# Mutating a minibinder against an Aurunvirus virion structural protein

The target was a virion structural protein from Aurunvirus, possibly a single domain of it.

Target sequence: MSIYPVNKFKSSIHPAISISASSPTVIWDDAEVDGVNSYGLVTSLICSNKTSTPRKYSLILEKNTTSGTNSAFLLYEVTIPANTAFEVIQGNKFVLKDGDRLKAYSDAVAGTTAGVVDVTISYVVHIPPSA

Starting minibinder: GEDEIEEFFERLFSGDKEFDEDAFEEAQEFFQEVFEKDGEEFSENQKDIFKNFLTVANSMAKNGQKMTPEQISSFFDFFKAQ

Modelled complex:
């Protein structure tokens, strides 16, 4: 039983994310975000293109509720220039709730099947006190 | 309601207008006003995903990129389903 709110600072690294739109990499799914008053606050989401050519990157928000699963692109085929990175979070709130997942994929270098974009996400899990 | 938000999206992203810091501030003020007026018509999920969308749109604009009409339409369909 917790009588204090809990804030946990977390990060995860997802190297070589999926190149398949039908099977994107889950980059955020945190079981400690549970119930209507818990949330994840994303502080940084960095996408790095490790290749010498531009890459197309897509970010999907999936929401799972009792009425079903719905998804939408937050980024669709956004270009990350060669050998550089793109920060998705710039000074505003980015909130994730129970049942949410972030998924991502990129295109591939022609003639290859290797993932070429790395994703790093940093976030805080807020857990309110129990009644 | 939803019609006001749909009209706002269509105006904001129609034509060749860029989504700059002024447009971002205007969008935030518009949605604060709409949510104060019609807040009970919108789920908490709808409010959250709209704020997330504005964050991403602002980041795209700061990197010199625009959202496509297809992306905007897909997002609005997603918003309505929440």
């Amino acid at each position: 039983m917790s009588i204090y709110p809990v804030n946990k600072f977390k990060s995860s690294i997802h190297p070589a994310i999926s190149i398949s739109a039908s099977s994107p990499t889950v980059i955020w799914d945190d079981a400690e975000v549970d119930g209507v008053n818990s949330y994840g606050l994303v502080t940084s989401l960095i996408c790095s293109n490790k290749t010498s050519t531009p890459r197309k990157y897509s970010l999907i928000l999936e929401k799972n509720t009792t009425s079903g699963t719905n998804s939408a692109f937050l980024l669709y085929e956004v270009t990350i220039p060669a050998n550089t990175a793109f920060e998705v979070i710039q000074g505003n709130k980015f909130v994730l709730k129970d049942g949410d997942r972030l998924k991502a994929y990129s295109d591939a270098v022609a003639g290859t099947t290797a993932g070429v974009v790395d994703v790093t996400i940093s976030y805080v899990v807020h857990i309110p006190p129990s009644a | 309601g939803e019609d006001e938000i749909e009209e706002f999206f269509e105006r904001l992203f129609s034509g060749d207008k860029e989504f700059d810091e002024d447009a971002f501030e205007e969008a935030q003020e518009f949605f604060q006003e709409v949510f104060e007026k019609d807040g009970e018509e919108f789920s908490e999920n709808q409010k959250d995903i709209f704020k997330n969308f504005l964050t991403v749109a602002n980041s795209m604009a700061k990197n010199g990129q625009k959202m496509t009409p297809e992306q905007i339409s897909s997002f609005f369909d997603f918003f309505k389903a929440q």

All structures and binding outcomes below were computed, and none was measured.

## Step 1

F78→Y scored below the starting design, which remained the reference. In binder helix 4, F78 lay against target L61, K63, N70, S71 and A72, whereas the tyrosine variant could not be placed reliably. The added hydroxyl may have lacked room or a hydrogen-bonding partner.

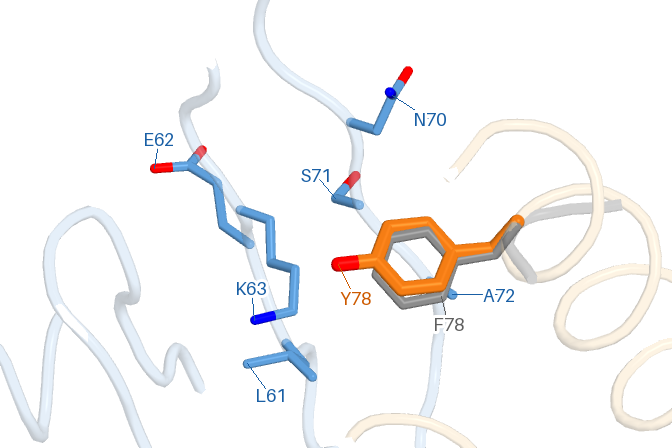
F78→Y by target L61, K63 and N70–A72, with the old side chain gray, the new one orange and target residues blue. Each close-up shows one of several predicted models, with close polar atoms joined by dashes; the text follows the consensus of the predictions, so the two can differ.

## Step 2

K51→N was predicted to be beneficial and became the reference. Both residues at this helix 3 position only grazed target K93, so removing a positive charge near that lysine may have eased repulsion. Binder N58 also gained a hydrogen bond to the backbone of target Q90.

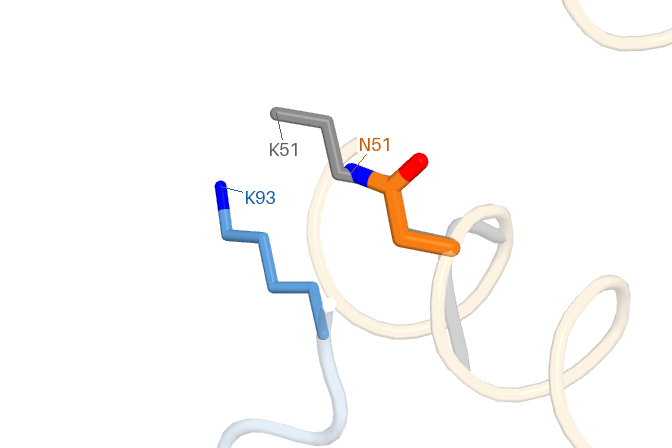
K51→N beside target K93.

## Step 3

M60→L/Q71→R/F78→W/Q82→E ranked far lower and was discarded. In the reference, M60 in helix 3 touched target L75 and V78, Q71 in helix 4 bonded to the target's L74 backbone, and terminal Q82 brushed target K63 and N70. The variant gave no trustworthy complex. Tryptophan may have overfilled the F78 site, but any of the mutations could have contributed.

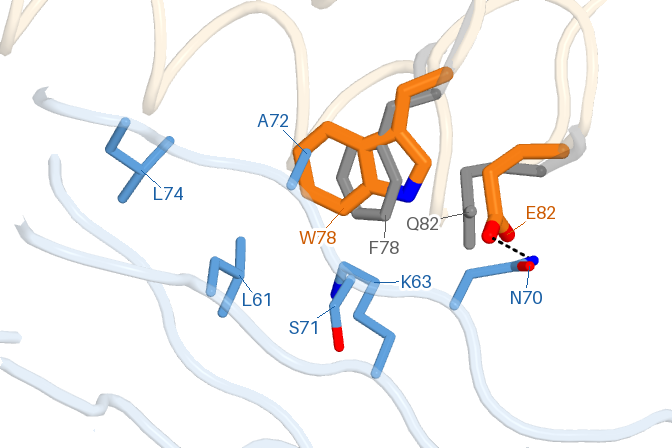
F78→W and Q82→E near target L61, K63, N70–A72 and L74.

## Step 4

With Q71→N/F78→M/Q82→M, predicted affinity fell, and the reference stood. The shorter N71 kept the bond to target L74, added backbone hydrogen bonds to F73 and Y76, and nestled against L75 and Y76. M78, however, lost target L61 and K63, although M82 now reached K63. Losing the ring may have outweighed the new bonds.

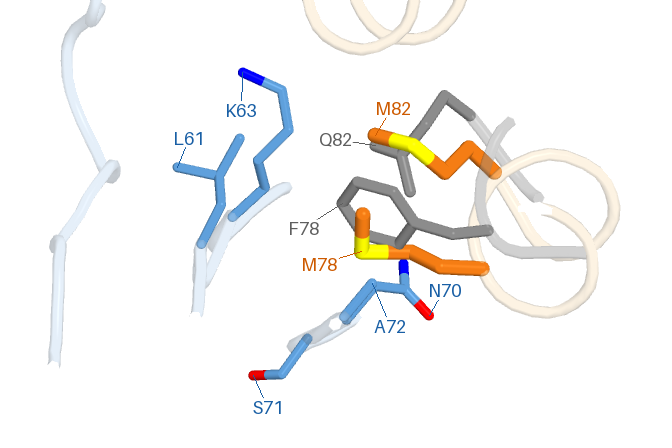
F78→M and Q82→M by target L61, K63 and N70–A72.

## Step 5

I49→S/V56→A/N58→S/Q82→K was predicted to be deleterious and was dropped. Three helix 3 side chains shrank: S49 only skimmed target K63, A56 kept L74, L75 and F94 but lost V88, and S58 lost the bond to the Q90 backbone. At the binder's terminus, K82 made no lasting contact. Thinner packing along the helix was a plausible cause.

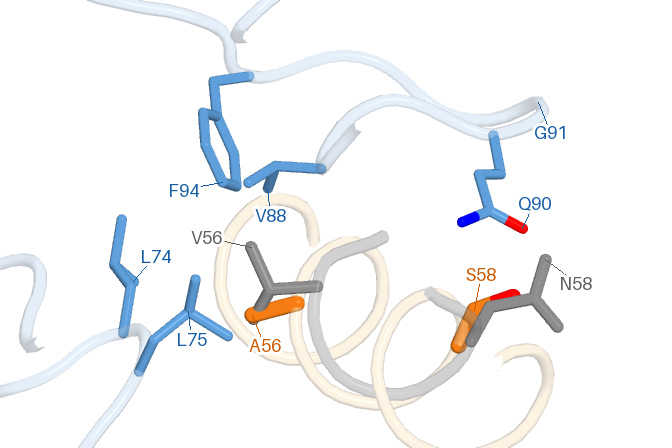
V56→A and N58→S among target L74, L75, V88, Q90 and F94.

## Step 6

I49→M/N58→P/F78→M scored far below the reference and was rejected. No dependable binding mode emerged to replace the contacts of I49 with target K63, N58 with the Q90 backbone, and F78 with its usual patch. Proline lacks a backbone NH and could have distorted helix 3, though its effect was not isolated.

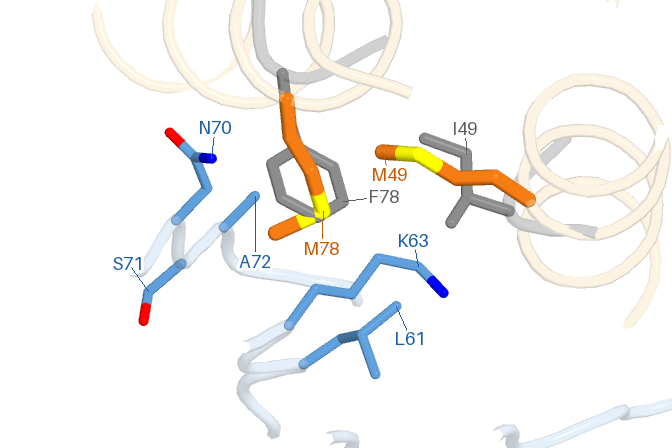
F78→M and I49→M near target L61, K63 and N70–A72.

## Step 7

The modelled interface improved with E40→L/T55→I/N63→H/Q71→N, and all four were carried forward. In helix 3, I55 gave up threonine's hydrogen bond to the target K93 backbone and its I89 contact, lying instead against K93 and F94. H63 kept asparagine's contact with target F86 and added a bond to the E87 backbone. N71 bonded to the backbone of target F73 and Y76, while loop position 40 stayed off the interface.

Binder F53, M67 and F75 also joined in around target L74 and L75. More nonpolar burial and backbone pairing probably offset the losses, which included the bonds from binder N58 and S59, but no single mutation could be credited.

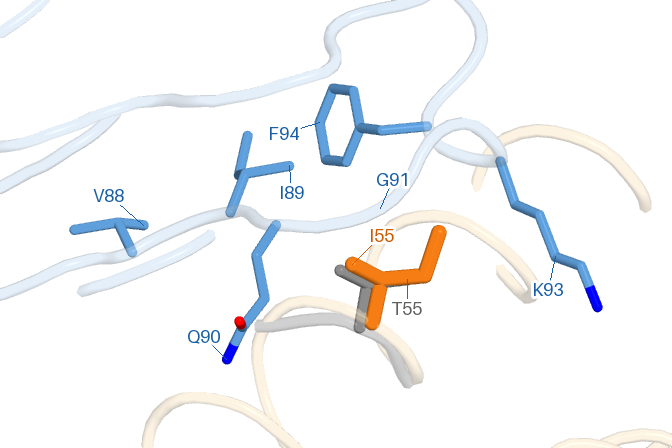
T55→I beside target I89, K93 and F94.

## Step 8

N45→L ranked far lower, leaving the reference unchanged. Both side chains at this helix 3 position touched target K63. Elsewhere, binder I49 lost target L61 and binder F75 lost target L74, while binder E70 gained target Y76. Leucine may have been poorly suited to charged surroundings, but the contacts did not explain so large a drop.

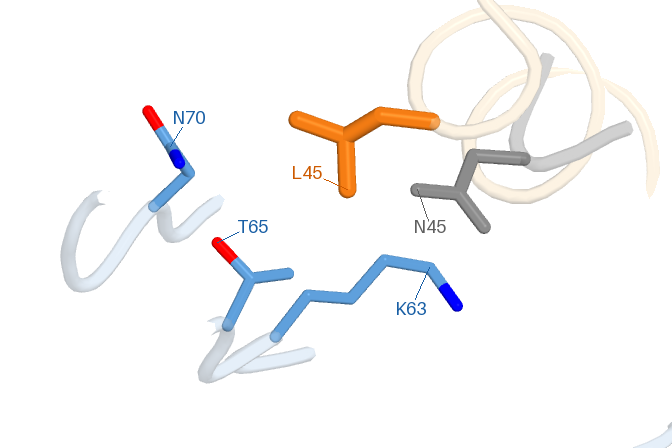
N45→L near target K63, T65 and N70.

## Step 9

Predicted affinity rose with D38→E/I49→L/M60→L, giving a new reference. In helix 3, L60 covered target L75, V78 and F86 as methionine had, and L49 kept K63 but lost L61. Position 38 in helix 2 remained away from the target. Binder D48 and Q65 gained packing against target V95 and T79, respectively. Leucine favors helices and is less flexible than methionine, which may have helped. M60→L was evidently tolerable apart from its step 3 companions.

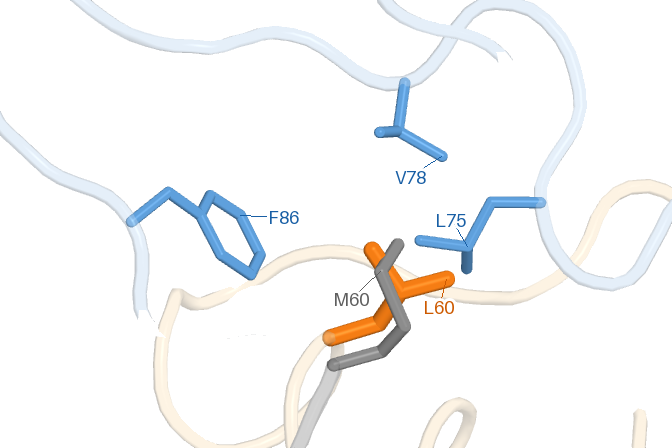
M60→L against target L75, V78 and F86.

## Step 10

F53→W/V56→Y/Q65→T/M67→I was predicted to be strongly deleterious and was not kept. In the reference, F53 and V56 in helix 3 and M67 in the following loop gathered around target L74 and L75, while loop residue Q65 bonded to the T79 backbone. The variant's position on the target was uncertain. Larger aromatics may have crowded the leucines, and threonine may have fallen short of T79.

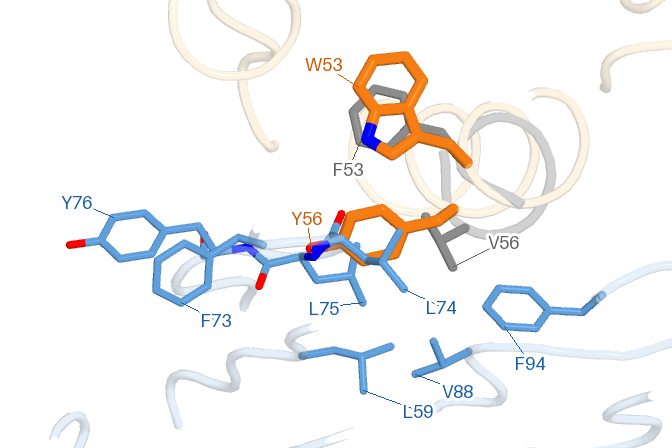
V56→Y and F53→W laid onto the earlier design's pose, near target L74, L75, V88 and F94.

## Step 11

The modelled interface deteriorated sharply with I55→L/L60→D, so the reference held. These helix 3 residues had covered largely nonpolar surfaces: target I89, K93 and F94 for I55, and L75, V78 and F86 for L60. No convincing complex was obtained. Burying aspartate's charge among hydrophobic groups seemed the likelier problem, although the mutations were not separated.

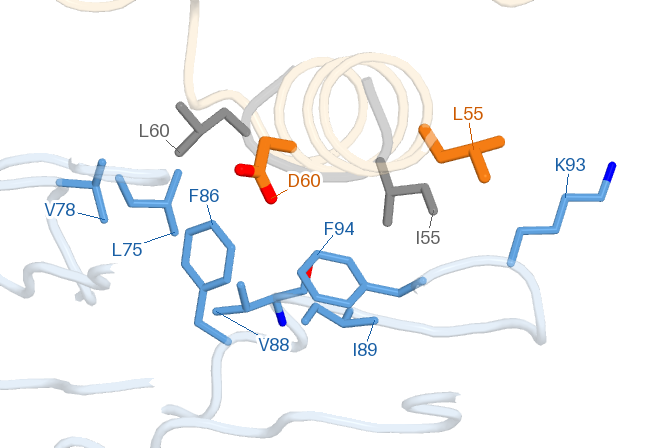
L60→D and I55→L laid onto the earlier design's pose, near target L75, V78, F86, I89, K93 and F94.

## Step 12

A23→D/V56→S/F75→M scored far below the reference and was set aside. S56 still met target L74 and L75, but brought a hydroxyl to a greasy surface. M75 in helix 4 lost the ring's contact with target L74. Position 23 in helix 2 stayed clear of the target, though nearby binder E21 lost a salt bridge to target K93. Poorer coverage of the leucines probably contributed.

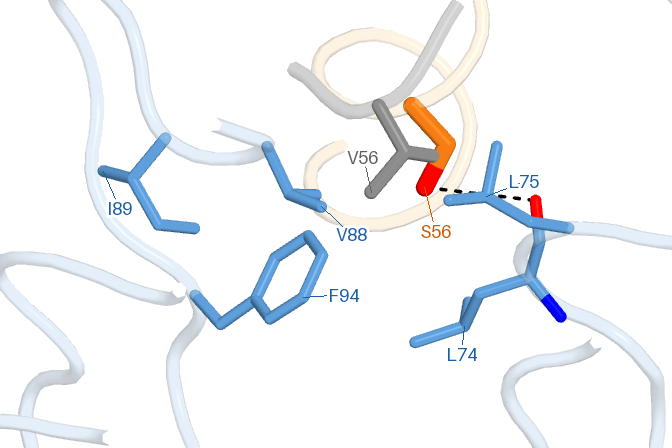
V56→S among target L74, L75, V88, I89 and F94.

## Step 13

On its own, F78→M made predicted affinity fall steeply, and phenylalanine was retained. Methionine reached the same target residues, L61, K63 and N70–A72, while the binder's E21 salt bridge and F75 contact disappeared. A flexible chain apparently could not replace a flat, rigid ring, suggesting that this mutation also hurt in steps 4 and 6.

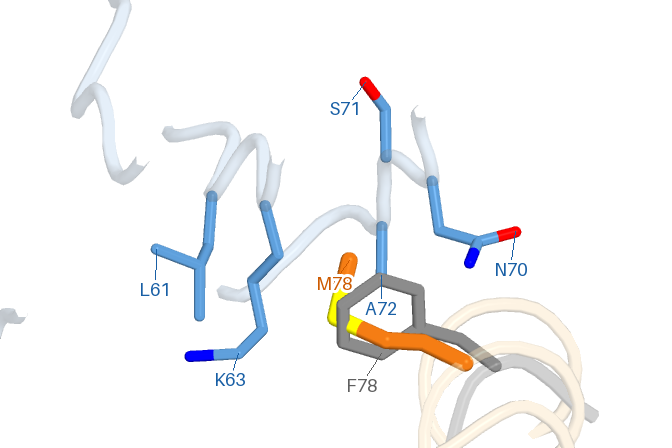
F78→M against target L61, K63 and N70–A72.

## Step 14

E33→K/K62→R ranked higher and became the reference. In helix 3, R62 rested against target Q90, which lysine had only brushed, and binder S59 regained a hydrogen bond to the target's E87 backbone. Arginine's broad guanidinium group may have fitted better, although the charge reversal at position 33, off the interface in helix 2, could also have mattered.

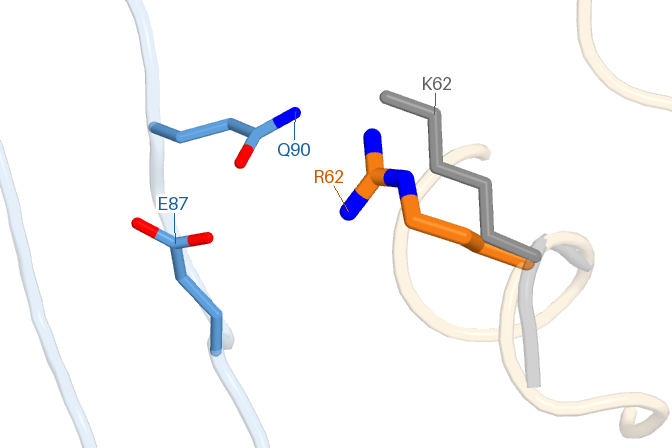
K62→R beside target E87 and Q90.

## Step 15

G15→A/N45→D/A81→N scored below the reference and was not adopted. D45 turned a marginal contact with target K97 into a salt bridge, and neither loop position 15 nor helix 4 position 81 engaged the target. The contacts did not explain the decline; one possibility was a cost to the binder's own fold.

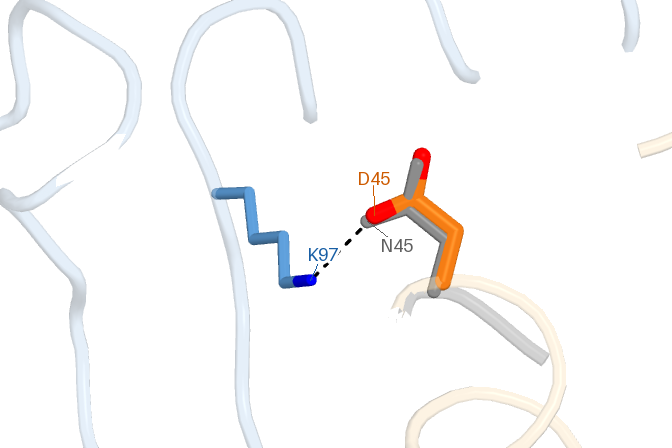
N45→D beside target K97.

## Step 16

D16→G/F31→M/N45→D/S74→G was predicted to be beneficial and was carried forward. D45 again paired with target K97, and binder N51 again bonded to the target's K93 backbone. G74 in helix 4 came just within reach of target A72, while positions 16 (loop) and 31 (helix 2) stayed off the interface. Since the same salt bridge appeared in step 15, the accompanying mutations presumably decided the difference.

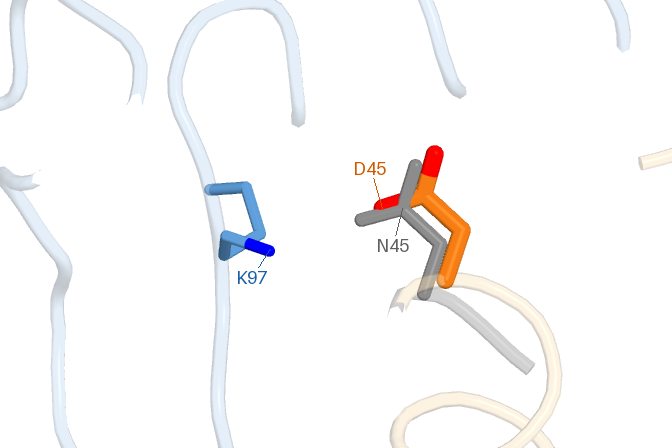
N45→D with target K97.

## Step 17

With F78→H the modelled interface deteriorated, so the reference was kept. Histidine retained target K63, N70 and A72 but lost L61 and S71. Its smaller, more polar ring probably covered the patch less well.

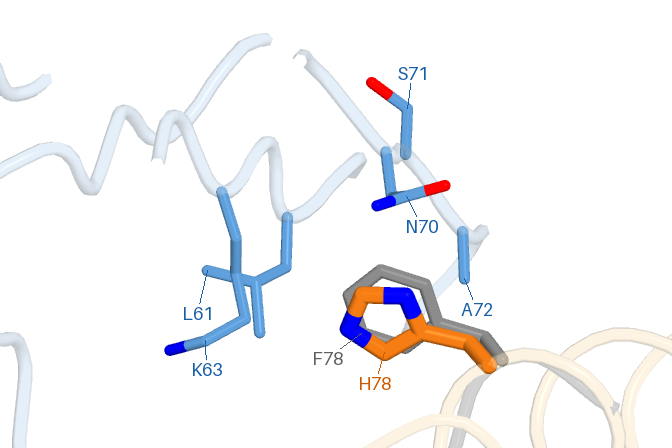
F78→H near target L61, K63 and N70–A72.

## What the predictions favor

The best design came from step 16 and ranked far higher than the start. It combined the mutations of steps 2, 7, 9, 14 and 16.

Final sequence: GEDEIEEFFERLFSGGKEFDEDAFEEAQEFMQKVFEKEGLEFSEDQKDLFNNFLIVANSLARHGQKMTPENISGFFDFFKAQ

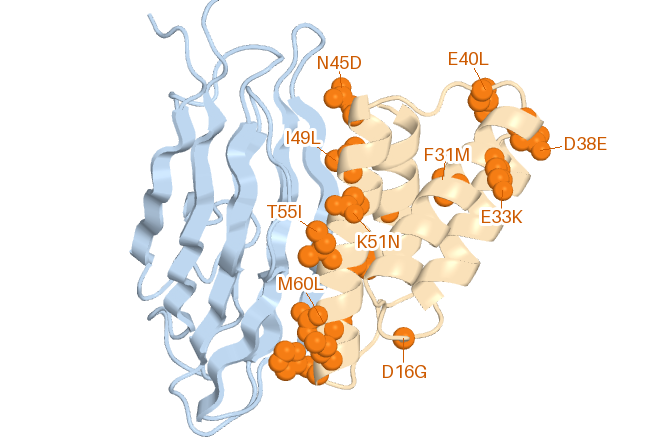
The final complex, with the target pale blue, the binder pale orange and side chains that differ from the start as orange spheres.

The predictions favored a nonpolar surface over the target's strands. Binder F53, V56, M67 and F75 covered target L74 and L75, L60 reached L75 and V78, and I55 met I89 and F94. The clearest preference was phenylalanine at binder position 78, where tyrosine, methionine and histidine each ranked lower as single mutations.

Around that core, the favored design used polar side chains to bond to the target's backbone: binder N51 to K93, N52 to V95, S59 to V88, Q65 to T79, and N71 to F73 and Y76. Binder H63 lay against target F86, and acidic D45 and D48 paired with target K97.

The predictions argued against replacing F78 or putting leucine at binder position 45. On weaker evidence from combined mutations, they also disfavored charge at 60, smaller or much bulkier residues at 56, and proline within helix 3.